Designing a minibinder against an acyl-homoserine-lactone synthase

How can a small helical protein hold on to a surface that mixes oily and charged groups? This site on the acyl-homoserine-lactone synthase from Hyphomicrobiales presents prolines, leucines and methionine alongside glutamines, arginines and an aspartate. A binder must cover nonpolar atoms without cutting polar ones off from water or a partner.

Target sequence: MAHVQIINSSNSHLFEDLLEQTYRLRHQVFVEERGWRDLARPDGREIDQFDDEAATYLIAVDGDRVVGGQRLYPSTRPHMMSEVFSHLVQRDLPVGPDIVEVTRYFVAKERRFGRTDCMMLAAVMEYCLDEGISAMTAVVEMWWLPRWQQAGFVTRPLGLPVEIEGQDCLAVEILVREETLARVSRLAGLKGSVLRRTGLATDEAALRLSSRQS

Starting binder, 94 residues: SKSIYELVKELIEELREKLPGIPEEEISEEQREELKEIIEQIEELVDEGEERGELTQKQIDEIKMKILSFVVQTGFNAEERQFALKVLKKLMDL

Computed backbone of the complex, before any changes:
Amino acid sequence: MAHVQIINSSNSHLFEDLLEQTYRLRHQVFVEERGWRDLARPDGREIDQFDDEAATYLIAVDGDRVVGGQRLYPSTRPHMMSEVFSHLVQRDLPVGPDIVEVTRYFVAKERRFGRTDCMMLAAVMEYCLDEGISAMTAVVEMWWLPRWQQAGFVTRPLGLPVEIEGQDCLAVEILVREETLARVSRLAGLKGSVLRRTGLATDEAALRLSSRQS
Amino acid sequence: SKSIYELVKELIEELREKLPGIPEEEISEEQREELKEIIEQIEELVDEGEERGELTQKQIDEIKMKILSFVVQTGFNAEERQFALKVLKKLMDL
């Protein structure tokens, strides 16, 4: 059964294979399919300066295979929207401890526009709710907008559309809402959480605390 | 010179004129009906704002996102895009 593994600096040593698959799939999707050649690397991995210790990855896994992923990054650090895409932001850029940037959203080609996408959207919404995140920022290709409206996403444009590599792109703020999580979960037929917290420090600490107190 | 309400209403008329001319192979019948509803929703928001003398920030964001969604789904030529961007910019400045 497919799930979404949370990976950060506290548990990345357990998931080296999943991260390797992720970097190679990012190269296939963003460099080879979408033509973002400045991201190309000789080793066939797509890794940038924001793949550091502050990054959190939400990785969709089916068996031992990565089938999708996305990266969350603190808006309070230099991040992709502030450092690379600031020209898409024509009002105040949302920044705060409760705001994260979402980048590098991908789904494996054979799984696109189906349950895996819904799982990924539910996963990021659930993760943000659990972490007390109130909003996400992202740069998106505009062809996604109707799907987000159908899924019940509440978004605010941060600027006007700008063409990047032949595609109209928009900087957006996405509100984190329980209603959106419920709607996406229903559309995907999800019965409960798809998030898996294996090896996270908070998972270990919460388990130990619960044992001592019971 | 023209108010934001007048500009959005002009855009609404352009959307209404464009929609029936889009071939069925480009948008489905169901999608065409959804786009008609988007136009009506924009018009309702603008009419409410004009009657009240103001638009809330939430209403402004809704209008912007609905216009963008329509543009994405229907494809605009250069002149249509320029006018839509002019309206969107005025809405951003509010």

Every verdict on binding here, like every structure, is computed rather than measured. Each round compares a variant with the current lead, initially the starting binder.

Q: Round 1 makes the change K89Q. The binder's K89, on helix 4, rests against target loop residue L160. What does replacing its charge with an amide do?

A: Predicted affinity is higher, and K89Q is carried forward. Glutamine still lies against target L160, so the contacts do not explain the gain. A neutral side chain may simply suit this spot better.

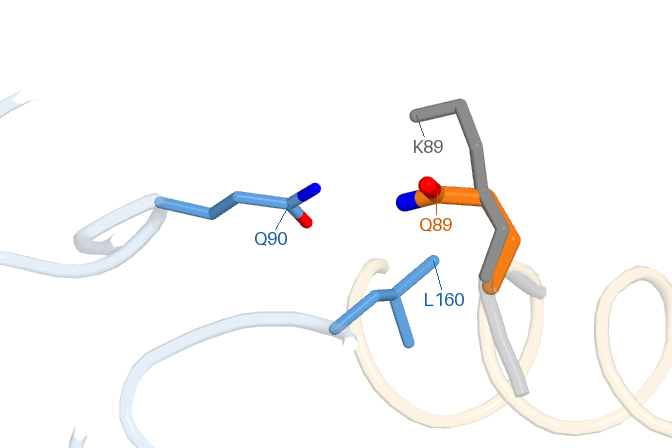
K89Q with target Q90 and L160; in the close-ups, the old side chain is gray, the new one orange and target residues blue. Dashes in these pictures mark polar contacts in a single prediction; the description keeps to bonds found in a majority of the models.

Q: Round 2 tries K58E+V71M on binder helix 3. Neither original residue has a consistent contact with the target. Does the pair matter?

A: It is predicted to be helpful, and both changes join the current lead. Neither new residue makes a lasting contact, but binder D61 gains a salt bridge to target R156. The effect may be indirect, and neither change can be credited alone.

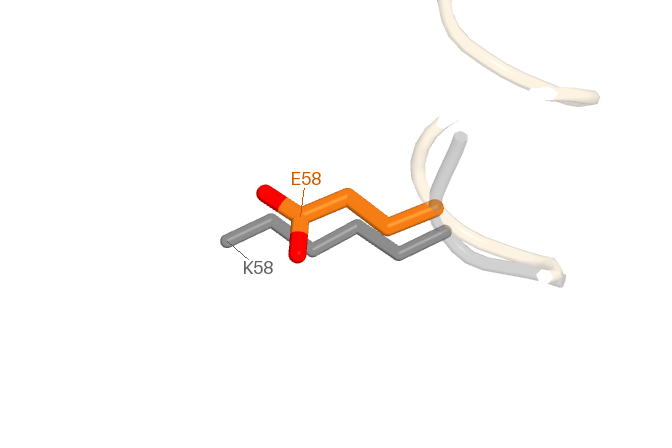
K58E, with no target residue near enough to be drawn.

Q: Binder K66, on helix 3, only grazes target Q149. How does K66T fare in round 3?

A: The change is computed to be unfavorable and is dropped. Threonine also grazes target Q149, and binder L68 gains contact with target P157, but the backbone hydrogen bond from binder M65 to target Q149 is lost. Threonine, branched close to the backbone, may disturb the helix here.

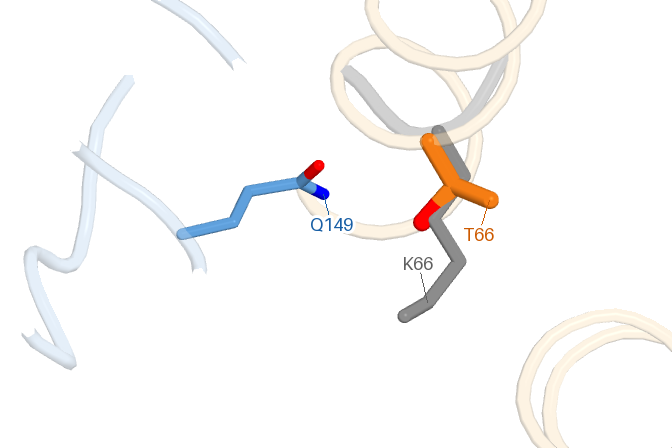
K66T with target Q149.

Q: Binder L68, on helix 3, nestles among target M142, P161 and L170. What follows from L68E in round 4?

A: Predicted affinity is far lower, so leucine stays. The binder adopts a different pose, in which E68 merely brushes target R183 and L187. Burying a carboxylate in the original nonpolar patch probably costs too much.

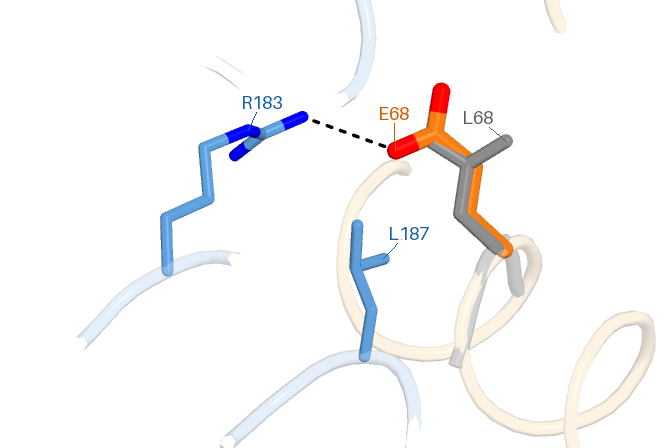
L68E with target R183 and L187, the old binder superimposed on the new pose.

Q: In the current lead, binder Q89 hydrogen-bonds to target Q90 and leans on target L160. What about Q89T in round 5?

A: It is predicted to be very harmful and is not kept. Threonine has no stable target contact, the pose shifts, and the binder loses both the D61 salt bridge to target R156 and the M65 backbone hydrogen bond to target Q149. Threonine is probably too short to reach the loop.

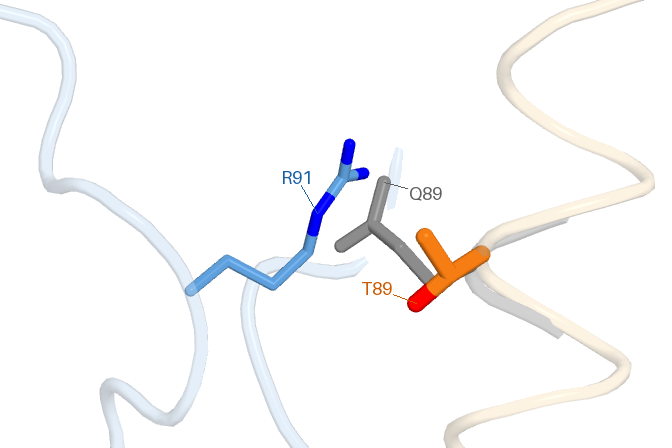
Q89T with target R91, the old binder superimposed on the new pose.

Q: Round 6 removes a side chain with L88G. Binder L88, on helix 4, makes only glancing contact with target L160. What happens?

A: This is computed to be strongly unfavorable, and the current lead stands. Glycine makes no regular contact, and the binder docks differently. Leucine may support helix 4 more than its light contact suggests, and glycine tends to destabilize helices.

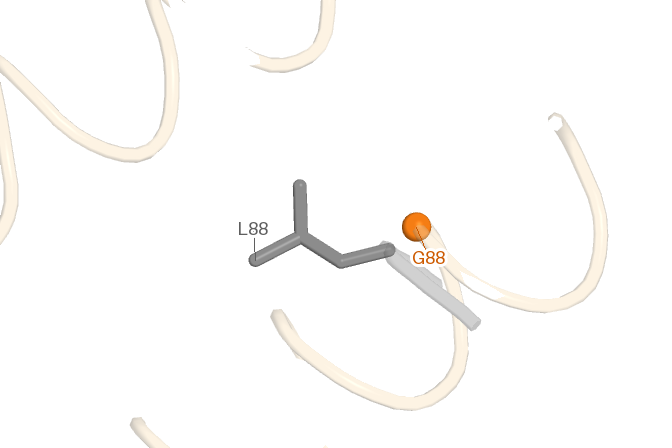
L88G, the old binder superimposed on the new pose, with no target residue near enough to be drawn.

Q: Binder V72, on helix 3, sits against the target's helical residues M142 and P146. How does V72M do in round 7?

A: Predicted affinity is much lower, and valine remains. Methionine keeps both contacts and adds target W143, while binder L88 settles against target L160, yet the backbone hydrogen bond from binder M65 to target Q149 disappears. The longer side chain may wedge the helices apart.

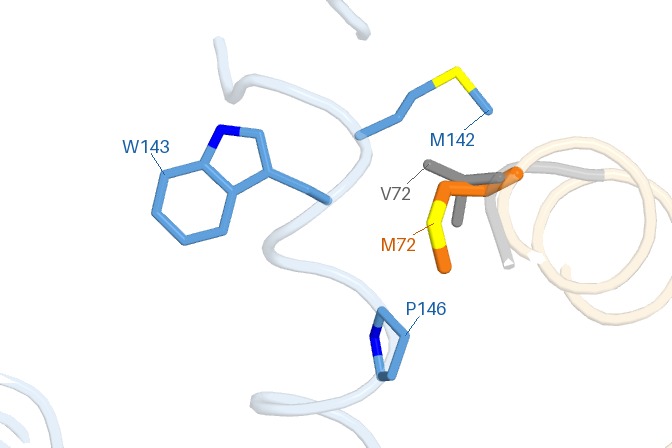
V72M with target M142, W143 and P146.

Q: Round 8 tests R81N+Q89L on helix 4. Binder R81 forms a salt bridge with target D168, and binder Q89 meets target Q90 and L160. What is the result?

A: The pair is predicted to be very harmful and is discarded. The salt bridge and the hydrogen bond to target Q90 vanish, although leucine still touches target L160. Binder F76 now reaches target P161 and D168, while binder M65 and L68 leave target L170. Losing two polar links is a plausible cause, but their shares cannot be separated.

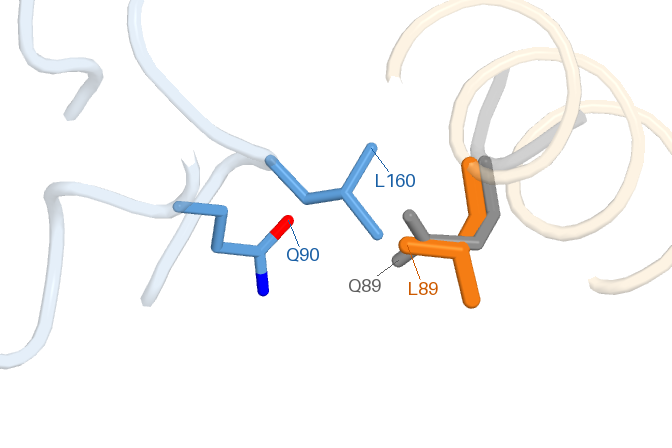
Q89L with target Q90 and L160.

Q: Binder Q57, on helix 3, just skims target R91. What does Q57L bring in round 9?

A: The change is computed to be favorable and enters the current lead. Leucine has no persistent target contact, though binder L68 gains one with target P157. The contacts offer no clear explanation; leucine's preference for helices may contribute.

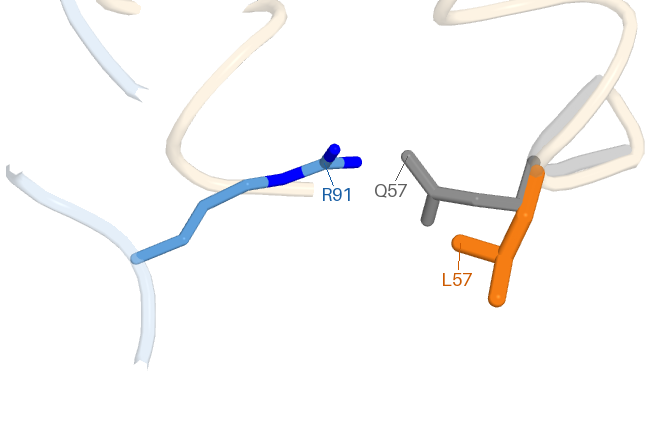
Q57L with target R91.

Q: Binder L88 now rests on target L160. How does the aromatic ring of L88F fare in round 10?

A: Predicted affinity is lower, so the change is set aside. Phenylalanine touches target P157 as well as L160, while binder L68 trades target P157 for L145. The ring may crowd its neighbors out of a better fit.

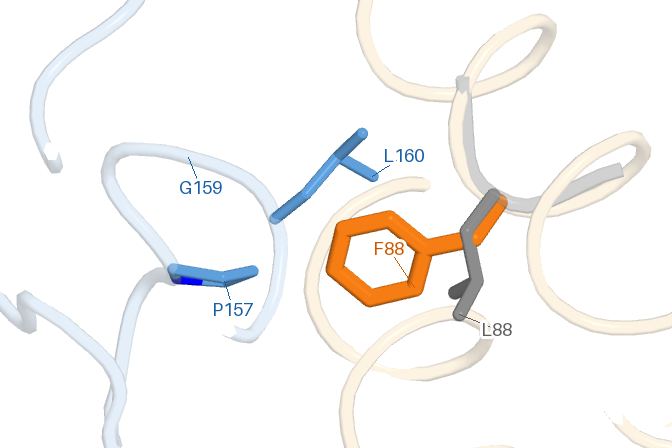
L88F with target P157, G159 and L160.

Q: Round 11 makes S69N on helix 3, where the binder's serine hydrogen-bonds to target Q149. What is the effect?

A: It is predicted to be harmless, with no real gain, and serine stays. Asparagine also bonds to target Q149 and adds contact with target L145. Either small polar group seems able to do the job.

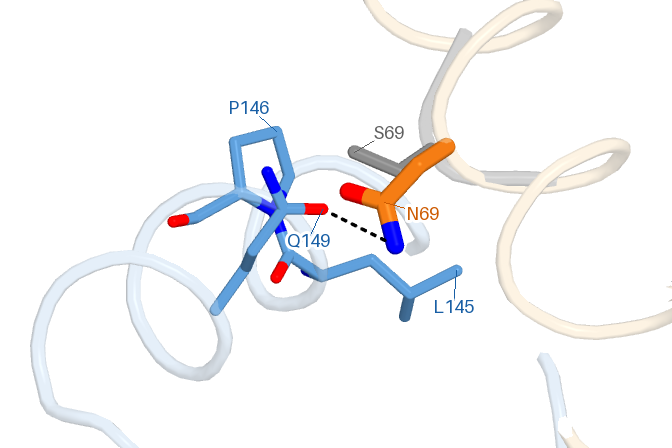
S69N with target L145, P146 and Q149.

Q: Binder L68 touches target M142, P157, P161 and L170, and binder Q73, also on helix 3, touches target P146. What comes of L68F+Q73W in round 12?

A: Together they are computed to be unfavorable, and neither is kept. Both rings meet the same target residues as their predecessors. Extra bulk may fit less well, but the contacts do not show which change is responsible.

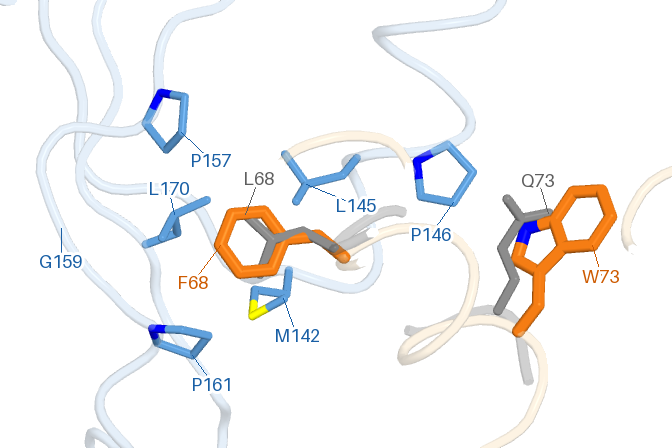
L68F+Q73W with target residues including M142, P146, P157, P161 and L170.

Q: Round 13 tries K64I+Q89M. Binder K64, on helix 3, lies on target P157 near the like charge of target R91, while binder Q89 engages target Q90 and L160. How do the changes add up?

A: Predicted affinity is about the same, leaving the current lead in place. Isoleucine keeps target P157 and methionine keeps target L160, without the hydrogen bond to target Q90. Binder M92 gains packing, while binder L68 and L85 lose some. Relief of charge repulsion might offset the lost bond.

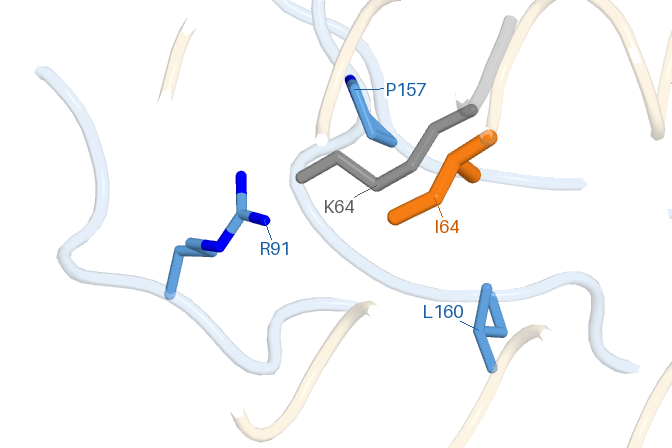
K64I with target R91, P157 and L160.

Q: Round 14 combines K64Q+L88V. Binder K64 still lies on target P157 near R91, and binder L88 on target L160. Which way does it go?

A: The pair is predicted to be helpful, and both changes are carried forward. Each new residue retains its packing partner, and binder M92 gains target Q90 and P157. Binder D61 loses its salt bridge to target R156, and binder L68 leaves target P157. Less repulsion and a more compact side chain may let helix 4 settle, though neither change is tested alone.

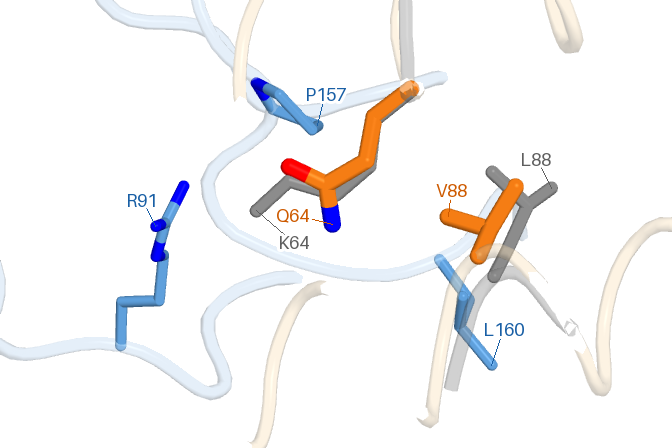
K64Q+L88V with target R91, P157 and L160.

Q: Binder L68 now contacts target M142, P161 and L170. What does L68M do in round 15?

A: It is computed to be neutral, and leucine is retained. Methionine keeps those partners and adds target P157, and binder D61 regains its salt bridge to target R156, which binder M65 no longer touches. A flexible nonpolar chain of similar size apparently fits about as well.

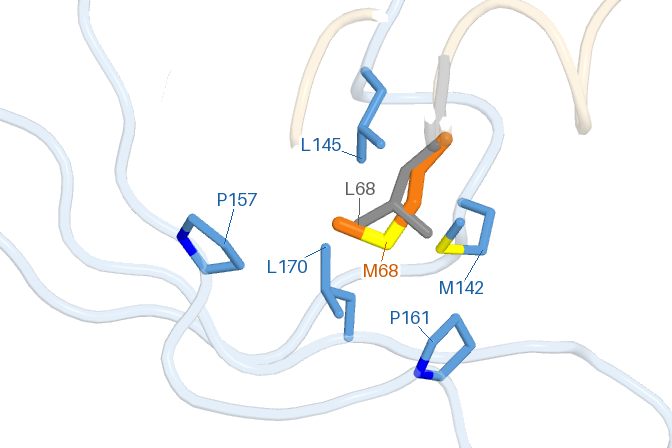
L68M with target M142, L145, P157, P161 and L170.

Q: Round 16 places L68Y in that same patch of target M142, P161 and L170. How does tyrosine compare?

A: Predicted affinity is lower, and the current lead is unchanged. Tyrosine keeps the contacts and even hydrogen-bonds to the backbone of target G159, while packing around it rearranges. The new bond probably does not repay the cost of accommodating a rigid ring.

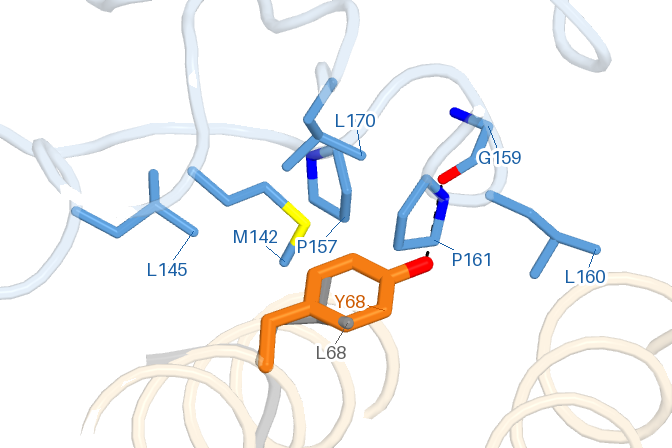
L68Y with target residues including M142, G159, P161 and L170.

Q: Binder Q64 rests on target P157, and binder M92, on helix 4, spans target Q90, R91, P157 and G159. What about Q64V+M92V in round 17?

A: The pair is predicted to be harmless but no better, so it is not adopted. Binder V64 keeps target P157, binder V92 touches only target L160, and binder D61 bridges to target R156 again. These positions may be tolerant, or the effects may cancel.

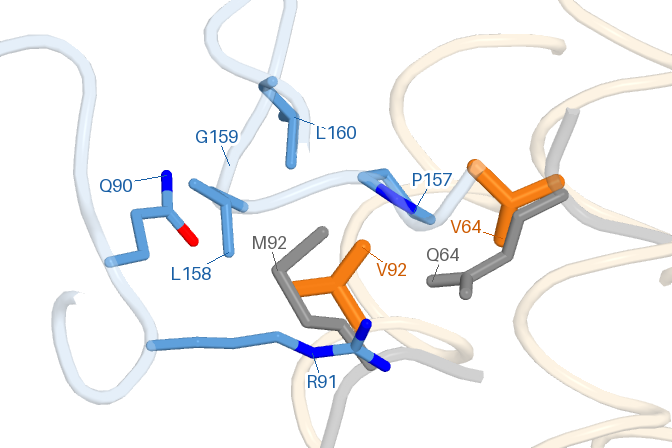
Q64V+M92V with target Q90, R91, P157, L158, G159 and L160.

The best design of the series is the lead from round 14, carrying Q57L+K58E+K64Q+V71M+L88V+Q89 in place of K89. Its predicted affinity is far higher than that of the start, and its interface is modelled with confidence.

Its sequence: SKSIYELVKELIEELREKLPGIPEEEISEEQREELKEIIEQIEELVDEGEERGELTLEQIDEIQMKILSFMVQTGFNAEERQFALKVVQKLMDL

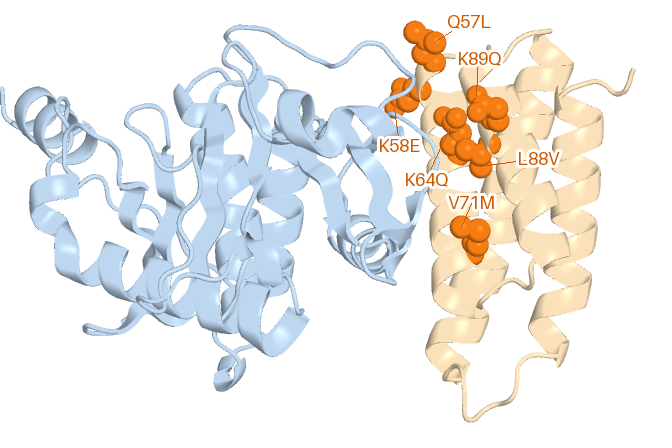
The whole final complex, with the target pale blue, the binder pale orange and side chains that differ from the start as orange spheres.

The predictions favor a nonpolar center on binder helix 3. M65 lies across target L145, T155, R156, P157 and L170, L68 meets target M142, P161 and L170, and V72 covers target M142 and P146. Position 68 does best with leucine or methionine, and position 72 prefers valine to the longer methionine. On helix 4, position 88 suits a modest aliphatic residue against target L160.

Around that center, the favored design has polar links: serine at binder position 69, or equally asparagine, to target Q149, binder R81 to target D168, binder Q89 to target Q90, and binder D61 to target R91. It is uncharged at position 64, although the evidence there and at position 81 comes only from paired changes.

The predictions disfavor a carboxylate at binder position 68, glycine at 88, threonine at 66 or 89, and removing the polar links at 81 and 89 together. They also discourage extra bulk, such as tyrosine at 68 or phenylalanine at 88, even when it brings new contacts.